Biochemist: The target is NADH-quinone oxidoreductase from Oceanithermus.

Target sequence: MEARMKQERLYDEDVYTVHPEDYRALCERLAAEGYDFPRAISGIDMGYGLRVTLQLTRMKDLAKVTVRTDVPYDNPVVPSVTDLWPGVEWYEREAYDMLGLRFEGHPDLRRILLEDEWALHPLLKRYDTGGYPVPGWEPKPWPDPEPWAPPPPPEPEETGEANEGGEAS

Starting minibinder: SEIAELYPELRPLTKRQRKIRKELIPEMKEKLEKKREKFPKEVDEAIDLLDFVQKALDDDIPLPAIIYNFVFNQASEIIRQ

In silico complex, binder last:
């Protein structure tokens, strides 16, 4: 089951990029590992779809982890994790309000700033700052390789040990 | 800069984020009051913290986003109980 999750180290935290069908299971694992403080859930319009980013801290030792999952515009659904971390409730509502991300199982998924009757989600890239469709806007193609694909094996060695000031690239 | 971009929670709120917090505070207080009988001390503390950040919003005091997130997380923990 490793083919649908990429794990990498970025600065001082682990970053997981996971297939949306595996997002919930990864979150349950991290909660069981003691990650108890949700620093944020945010949505990002990637141009090809929407990214959900969850940032967690394990307060016992201050370890940090980021979880990312990407969903298509025409089915922008991920499971809610409010039952694991109640503090994400309003983060998920904000992402719904601004980007149209739907969090299945959320206890009260409704807008914060905009009226529920409106179709507009103003942080989508298809809209300008006034909320009007951007003329000629088209989505980017879905990435290849997909965002959760493990990195390829390193290419054969090519670092040179220069005698002076040489650098591995 | 780069650290600020890596840790957005250390930056002050944007205008949109301030508006979101202002809209949420009264809603959270109403939900906290429903929990007062079971959790009187915890509700008092959460209300005090919400009042603190509300005053910062009203006075345009730039607090880092993590302060609001901590206050809102604490309130949400009580509300879900």
């Amino acid at each position: 089951m490793e083919a649908r999750m990429k794990q990498e180290r970025l600065y001082d935290e682990d970053v997981y990029t996971v297939h949306p069908e595996d997002y919930r299971a990864l979150c349950e694992r991290l909660a069981a590992e003691g990650y108890d403080f949700p620093r944020a859930i945010s949505g990002i319009d990637m141009g090809y779809g929407l990214r959900v980013t969850l940032q967690l801290t394990r307060m016992k030792d201050l370890a940090k982890v980021t979880v990312r999952t990407d969903v298509p515009y025409d089915n922008p659904v991920v499971p809610s994790v409010t039952d694991l971390w109640p503090g994400v409730e309003w983060y998920e509502r904000e992402a719904y309000d601004m980007l149209g991300l739907r969090f299945e199982g959320h206890p009260d998924l409704r807008r914060i700033l905009l009226e529920d009757e409106w179709a507009l989600h103003p942080l989508l890239k298809r809209y300008d700052t006034g909320g009007y469709p951007v003329p000629g806007w088209e989505p980017k193609p879905w990435p290849d390789p997909e965002p959760w694909a493990p990195p390829p094996p390193p290419e054969p060695e090519e670092t040179g040990e220069a005698n002076e000031g040489g650098e591995a690239s | 800069s780069e650290i600020a971009e890596l840790y957005p929670e250390l930056r002050p709120l944007t205008k949109r984020q301030r508006k979101i917090r202002k809209e949420l505070i009264p809603e959270m207080k109403e939900k906290l009051e429903k929990k007062r009988e079971k959790f009187p001390k915890e509700v008092d503390e959460a209300i005090d913290l919400l009042d603190f950040v509300q005053k910062a919003l009203d006075d345009d005091i730039p607090l880092p986003a993590i302060i609001y997130n901590f206050v809102f997380n604490q309130a949400s923990e009580i509300i879900r109980q």

Structural biologist: All structures and binding outcomes here are computed rather than measured.

Biochemist: Binder R16, in helix 2, rests against target M98. What does R16Y do to complex formation?

Structural biologist: It is predicted to leave it about unchanged, so the starting design remains the running best. Tyrosine keeps M98 and reaches target L113, P122 and L123, while binder F70 meets target F37. These extra contacts bring no evident benefit.

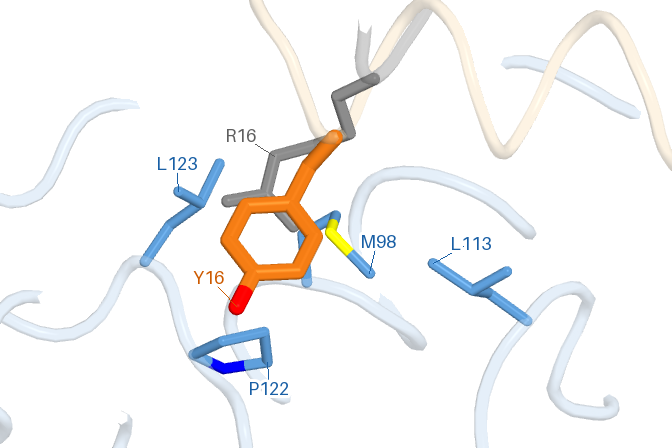
R16Y beside target M98, L113, P122 and L123, with the old side chain gray, the new one orange and target residues blue. The close-ups each come from a single predicted structure, whose polar contacts are dashed; the text counts only contacts that most of the models share.

Biochemist: Would you estimate that R16L, at the same spot, strengthens, weakens or preserves binding?

Structural biologist: Strengthens, by this estimate, making it the running best. Leucine touches target M98 and L123, and binder F70 again meets target F37. A compact aliphatic side chain may fit this hydrophobic patch better than arginine or tyrosine.

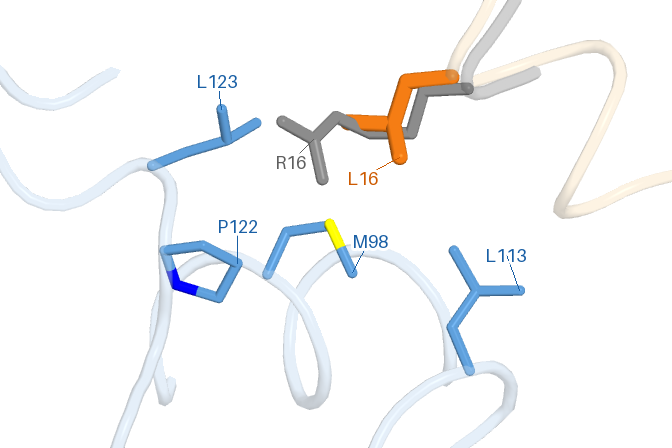
R16L beside target M98, L113, P122 and L123.

Biochemist: Binder E23 touches target L113, L24 touches target W90 and I112, and F72 in helix 4 also meets W90. Does E23K/L24M/F72M make a weaker binder?

Structural biologist: Not weaker, just about equivalent in the prediction, so the running best stands. Binder K23 and M24 both touch I112, and of the three only M72 contacts W90. Methionine plausibly substitutes for some of the hydrophobic packing.

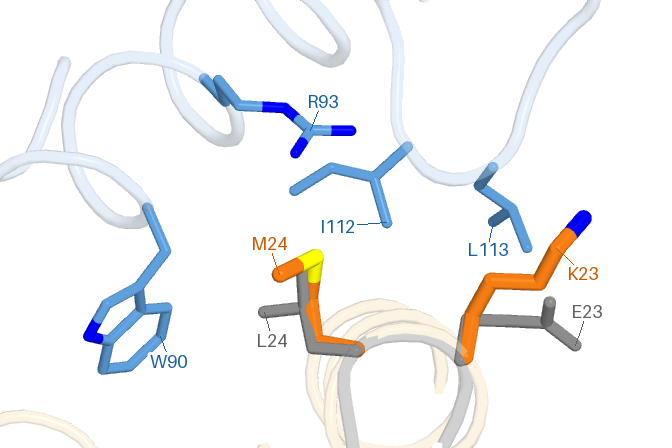
L24M and E23K with target W90, R93, I112 and L113.

Biochemist: Binder L6 lies against target L10 and Y11, I20 against target E94, M98, I112 and L113, and N73 against target F37, with a hydrogen bond to target P38's backbone. Is the binder improved by L6Y/I20F/N73L?

Structural biologist: It appears not; predicted binding worsens. Y6 keeps the same partners, F20 adds target R93 and D97 but loses L113, and L73 forfeits the hydrogen bond. Binder E23, F72 and E77 lose contacts too, so added bulk may unsettle the fit.

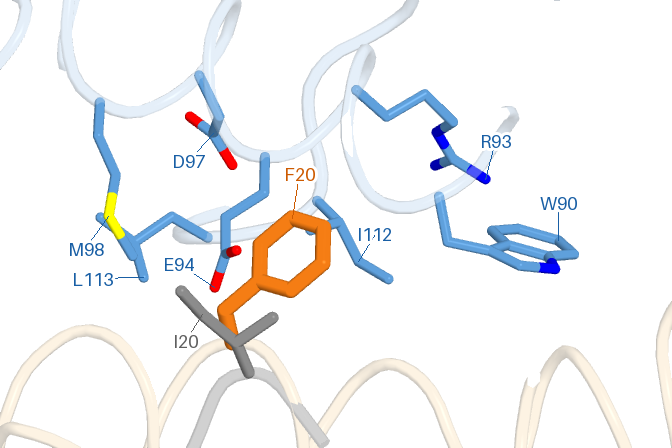
I20F among target W90, R93, E94, D97, M98, I112 and L113.

Biochemist: Binder Y7 hydrogen-bonds to target D12 and touches target K64, while binder E27 forms salt bridges with target R93 and R110. True or false: Y7H/E27S binds less tightly than the running best.

Structural biologist: True, far less tightly by prediction, with no reliable bound arrangement. Serine is short and uncharged, so losing the salt bridges is a plausible cause, though histidine may contribute.

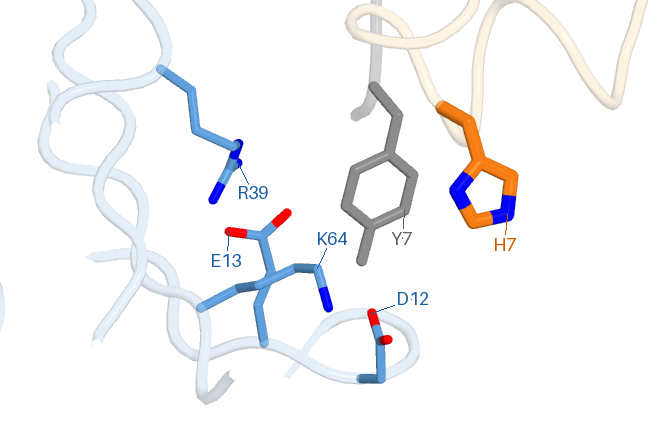
Y7H laid onto the earlier design's pose, with target D12, E13, R39 and K64.

Biochemist: Binder L16 touches target M98 and L123, N73 meets target F37 and P38, and S76 sits on target P86. What do you predict for L16R/N73Y/S76T?

Structural biologist: Complex formation is predicted to be disfavoured. R16 trades L123 for target P122, Y73 hydrogen-bonds to target D36's backbone instead of P38's, and T76 adds target G87. Giving up the helpful leucine probably explains some of the loss.

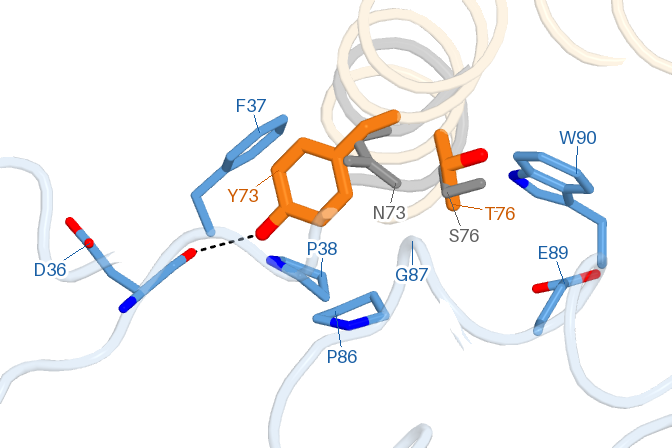
N73Y and S76T with target D36, F37, P38, P86, G87, E89 and W90.

Biochemist: Binder P12 lies in a loop with no lasting target contact. What is your estimate for P12W?

Structural biologist: It weakens binding, by this estimate. Tryptophan finds no steady partner either, and binder Y7 leaves target K64. The contacts explain little; proline may help hold the loop's shape.

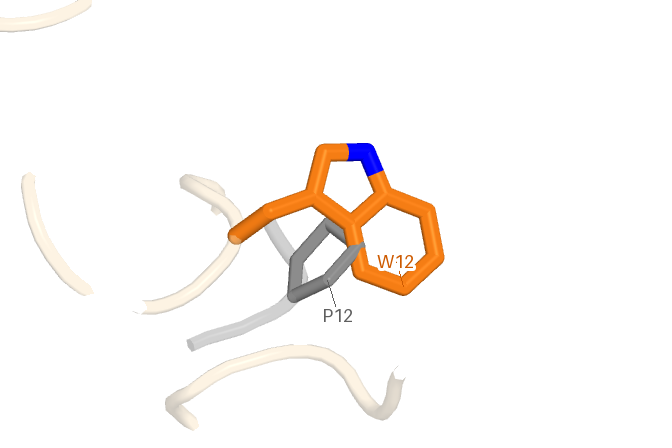
P12W, with no target residue close enough to be drawn.

Biochemist: Binder L6 touches target L10 and Y11, P8 grazes target Q55, and S76 meets target P86. Might L6R/P8K/S76G make a weaker binder?

Structural biologist: Yes, a far weaker one in the prediction, without a trustworthy pose. Arginine brings charge to a hydrophobic contact and glycine can destabilize a helix, but the mutations' effects cannot be separated.

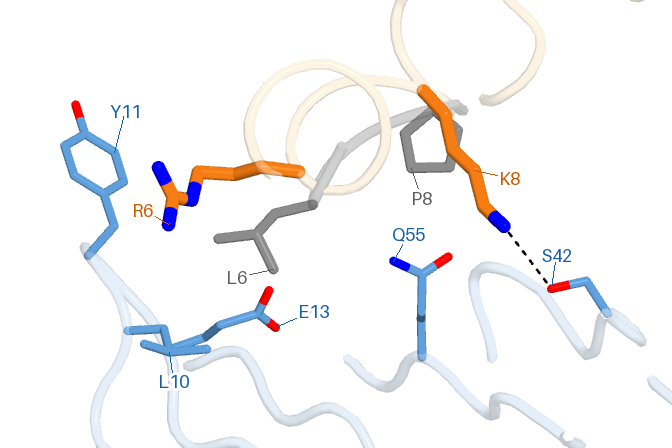
L6R and P8K with target L10, Y11, E13, S42 and Q55.

Biochemist: Binder R21 touches target W90 and pairs with target E94, E27 pairs with target R93 and R110, and S76 rests on target P86. Is R21E/E27Q/S76D an improvement?

Structural biologist: It appears not; predicted binding worsens greatly, and the binder's placement becomes uncertain. Reversing one charge and neutralizing another probably breaks those salt bridges, and aspartate may be costly to bury beside P86.

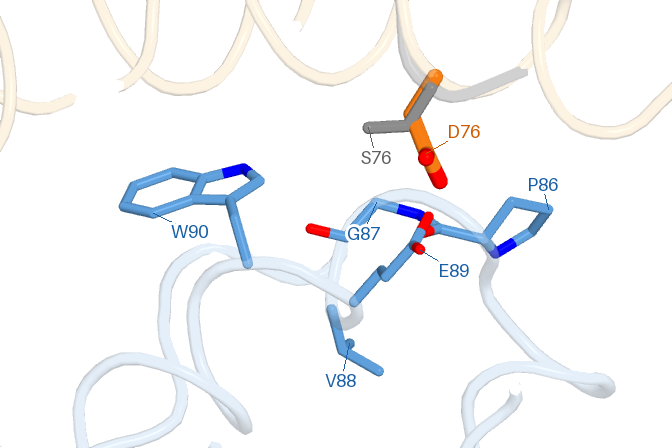
S76D laid onto the earlier design's pose, with target P86, G87, V88, E89 and W90.

Biochemist: Besides touching target L10 and Y11, binder L6 hydrogen-bonds through its backbone to target Q55. True or false: L6E binds less tightly than the running best.

Structural biologist: True, as modelled. Glutamate holds no steady contact, although binder I3 and I66 now reach target Y11 and F37 respectively. This single mutation suggests that position 6 needs hydrophobic character.

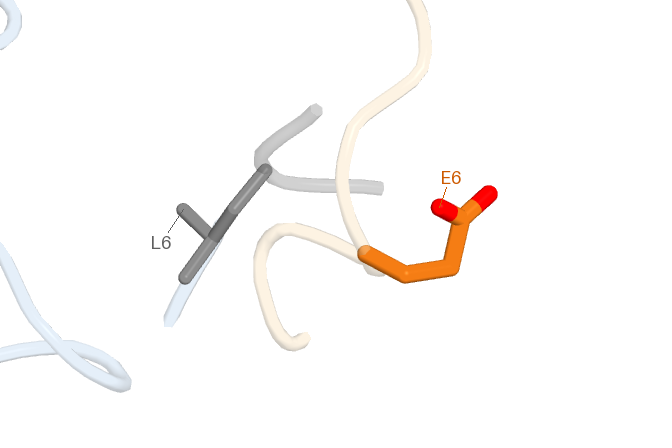
L6E, with the old binder laid onto the new pose and no target residue near enough to draw.

Biochemist: Binder K19 touches target L113, N73 bonds to target P38's backbone, and R80 lies against target P86. How does K19H/N73I/R80W affect complex formation?

Structural biologist: It is predicted to be strongly disfavoured, and no dependable pose emerges. Isoleucine cannot make asparagine's side-chain hydrogen bond, which may matter, but either new ring could also fit poorly.

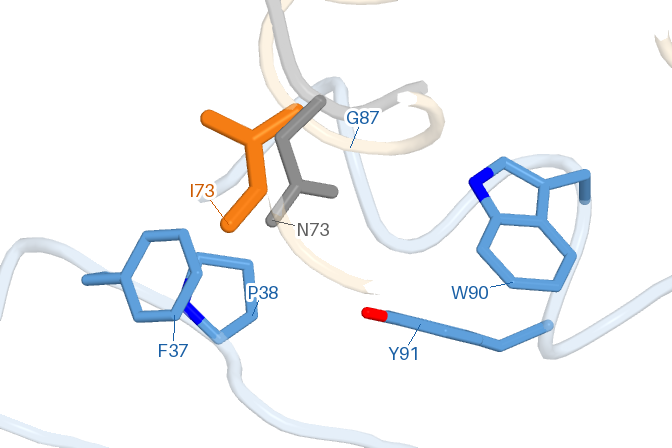
N73I laid onto the earlier design's pose, with target F37, P38, G87, W90 and Y91.

Biochemist: Binder E23 touches target L113, while N69 hydrogen-bonds to target R39's backbone and contacts target W90 and Y91. Does E23A/N69V strengthen, weaken or preserve binding?

Structural biologist: Strengthens, by this estimate, and both mutations join L16 in the running best. A23 only brushes target I112 and L113, V69 settles against target F37 and R39, and binder I3 gains target Y11. Valine's packing may outweigh the lost hydrogen bond, while alanine favours a helix and removes charge beside hydrophobic residues.

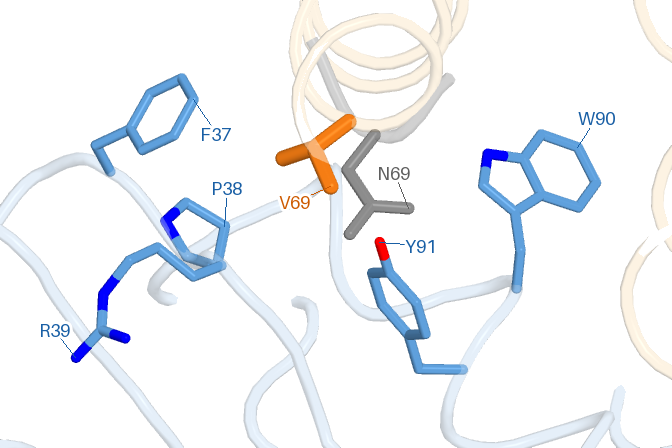
N69V with target F37, P38, R39, W90 and Y91.

Biochemist: Binder L16 contacts target M98 and L123, and V69 contacts target F37 and R39. I wonder whether L16R/V69N makes a weaker binder.

Structural biologist: Yes, much weaker, by prediction. R16 exchanges L123 for target P122, and N69 regains its bond to R39's backbone but leaves F37. Together they suggest that hydrophobic packing serves better than these polar alternatives.

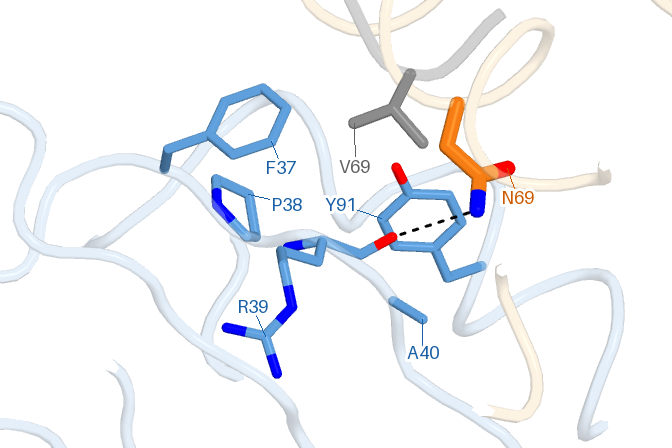
V69N with target F37, P38, R39, A40 and Y91.

Biochemist: Binder E5, in helix 1, bonds through its backbone to target Q55. Binder F72 touches target W90, which binder I79 just grazes. Does E5W/F72I/I79L improve the binder?

Structural biologist: It appears so in the prediction, and all three enter the running best. W5 lies across target L10, V15 and R68, I72 touches target W90 and Y91, and L79 still only grazes W90. Binder N73 also gains a hydrogen bond to Y91. Tryptophan's broad ring and a closer fit along helix 4 could both contribute.

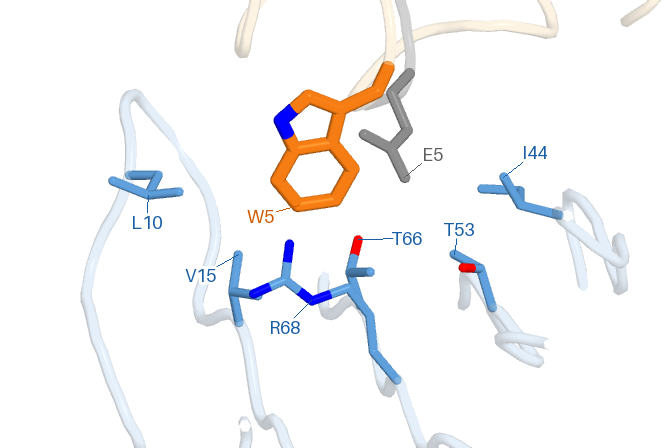
E5W with target L10, V15, I44, T53, T66 and R68.

Biochemist: Binder Y7 bonds to target D12, and E27 touches target W90 while bridging target R93 and R110. True or false: Y7A/E27L binds less tightly than the running best.

Structural biologist: True; predicted binding falls sharply, leaving no convincing pose. Neither replacement can make those polar interactions, which probably help position the binder.

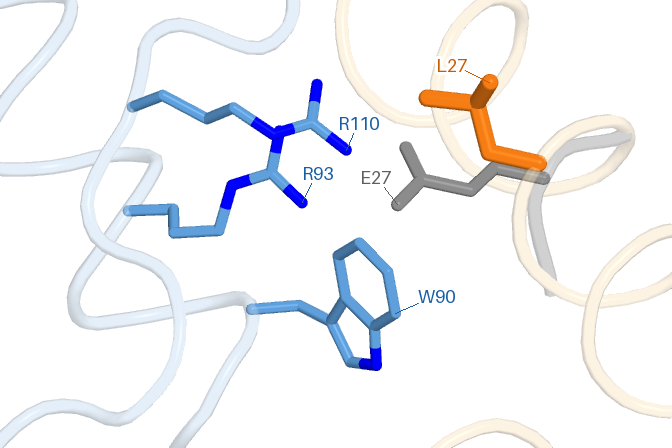
E27L with target W90, R93 and R110.

Biochemist: Binder L6 meets target L10, Y11 and Q55, K19 touches target L113, and K31 touches target W90 near the like-charged target R93 and R110. What is your prediction for L6F/K19P/K31Q?

Structural biologist: Complex formation is predicted to be disfavoured. F6 retains only Y11, while P19 and Q31 keep their packing partners. A poorer fit at position 6 and a proline within helix 2 may outweigh any relief of charge repulsion.

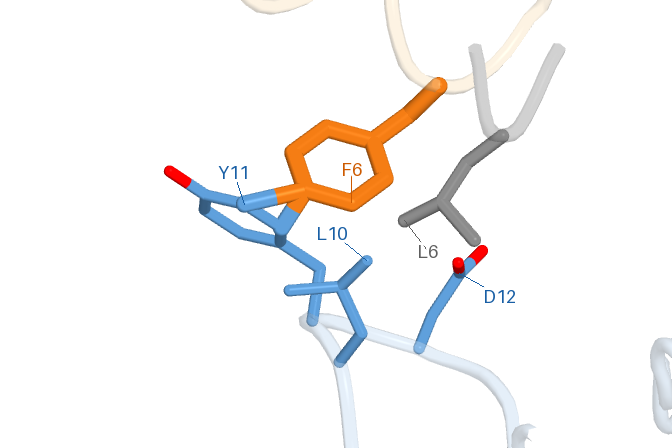
L6F, with the old binder laid onto the new pose, beside target L10, Y11 and D12.

Biochemist: Binder W5 covers target L10, V15 and R68, and A23 now sits against target I112 and L113. What is your best estimate for W5D/A23I?

Structural biologist: It weakens binding greatly, by this estimate. D5 makes only a backbone hydrogen bond to target Q55. I23 keeps alanine's partners, but binder I20 loses target M98, and binder E27 and M28 lose target W90. Removing the ring probably hurts, and isoleucine's bulk may also displace helix 2.

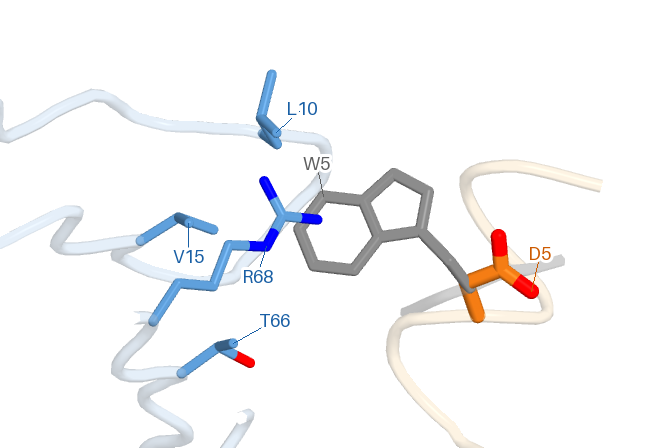
W5D with target L10, V15, T66 and R68.

Biochemist: Which design is best overall?

Structural biologist: The one carrying E5W/R16L/E23A/N69V/F72I/I79L. It is predicted to bind far better than the start, with a confidently modelled interface.

Final sequence: SEIAWLYPELRPLTKLQRKIRKALIPEMKEKLEKKREKFPKEVDEAIDLLDFVQKALDDDIPLPAIIYVFVINQASEILRQ

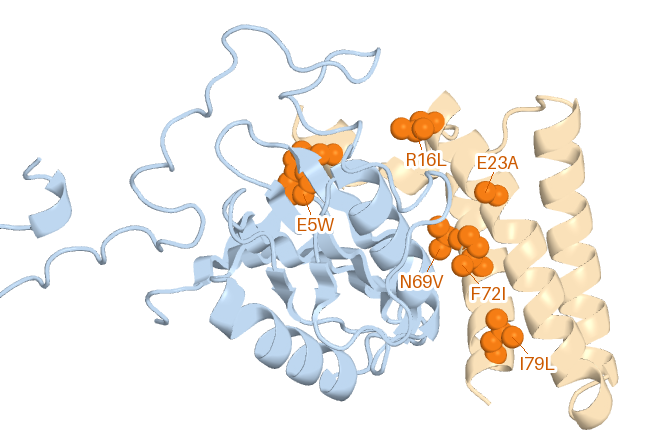
The whole final complex, with the target pale blue, the binder pale orange and side chains that differ from the start as orange spheres.

Biochemist: What does this target want from a binder?

Structural biologist: The predictions favour hydrophobic side chains sized to each patch. Single mutations support binder L16 against target M98 and L123, and binder L6 against target L10 and Y11. Grouped mutations suggest a broad ring at binder position 5 over target L10, V15 and R68, a small residue at 23, and branched aliphatic residues at 69 and 72 against target F37, W90 and Y91.

They also favour keeping the polar pairs, though that evidence is likewise from grouped mutations: binder Y7 with target D12, binder R21 with target E94, binder E27 with target R93 and R110, and binder N73 with target P38 and Y91. They argue against charge at binder positions 5, 6 and 16, a tryptophan in place of the loop's P12, and probably proline or glycine within the contacting helices. Bulk that merely touches more target residues does not reliably improve predicted binding.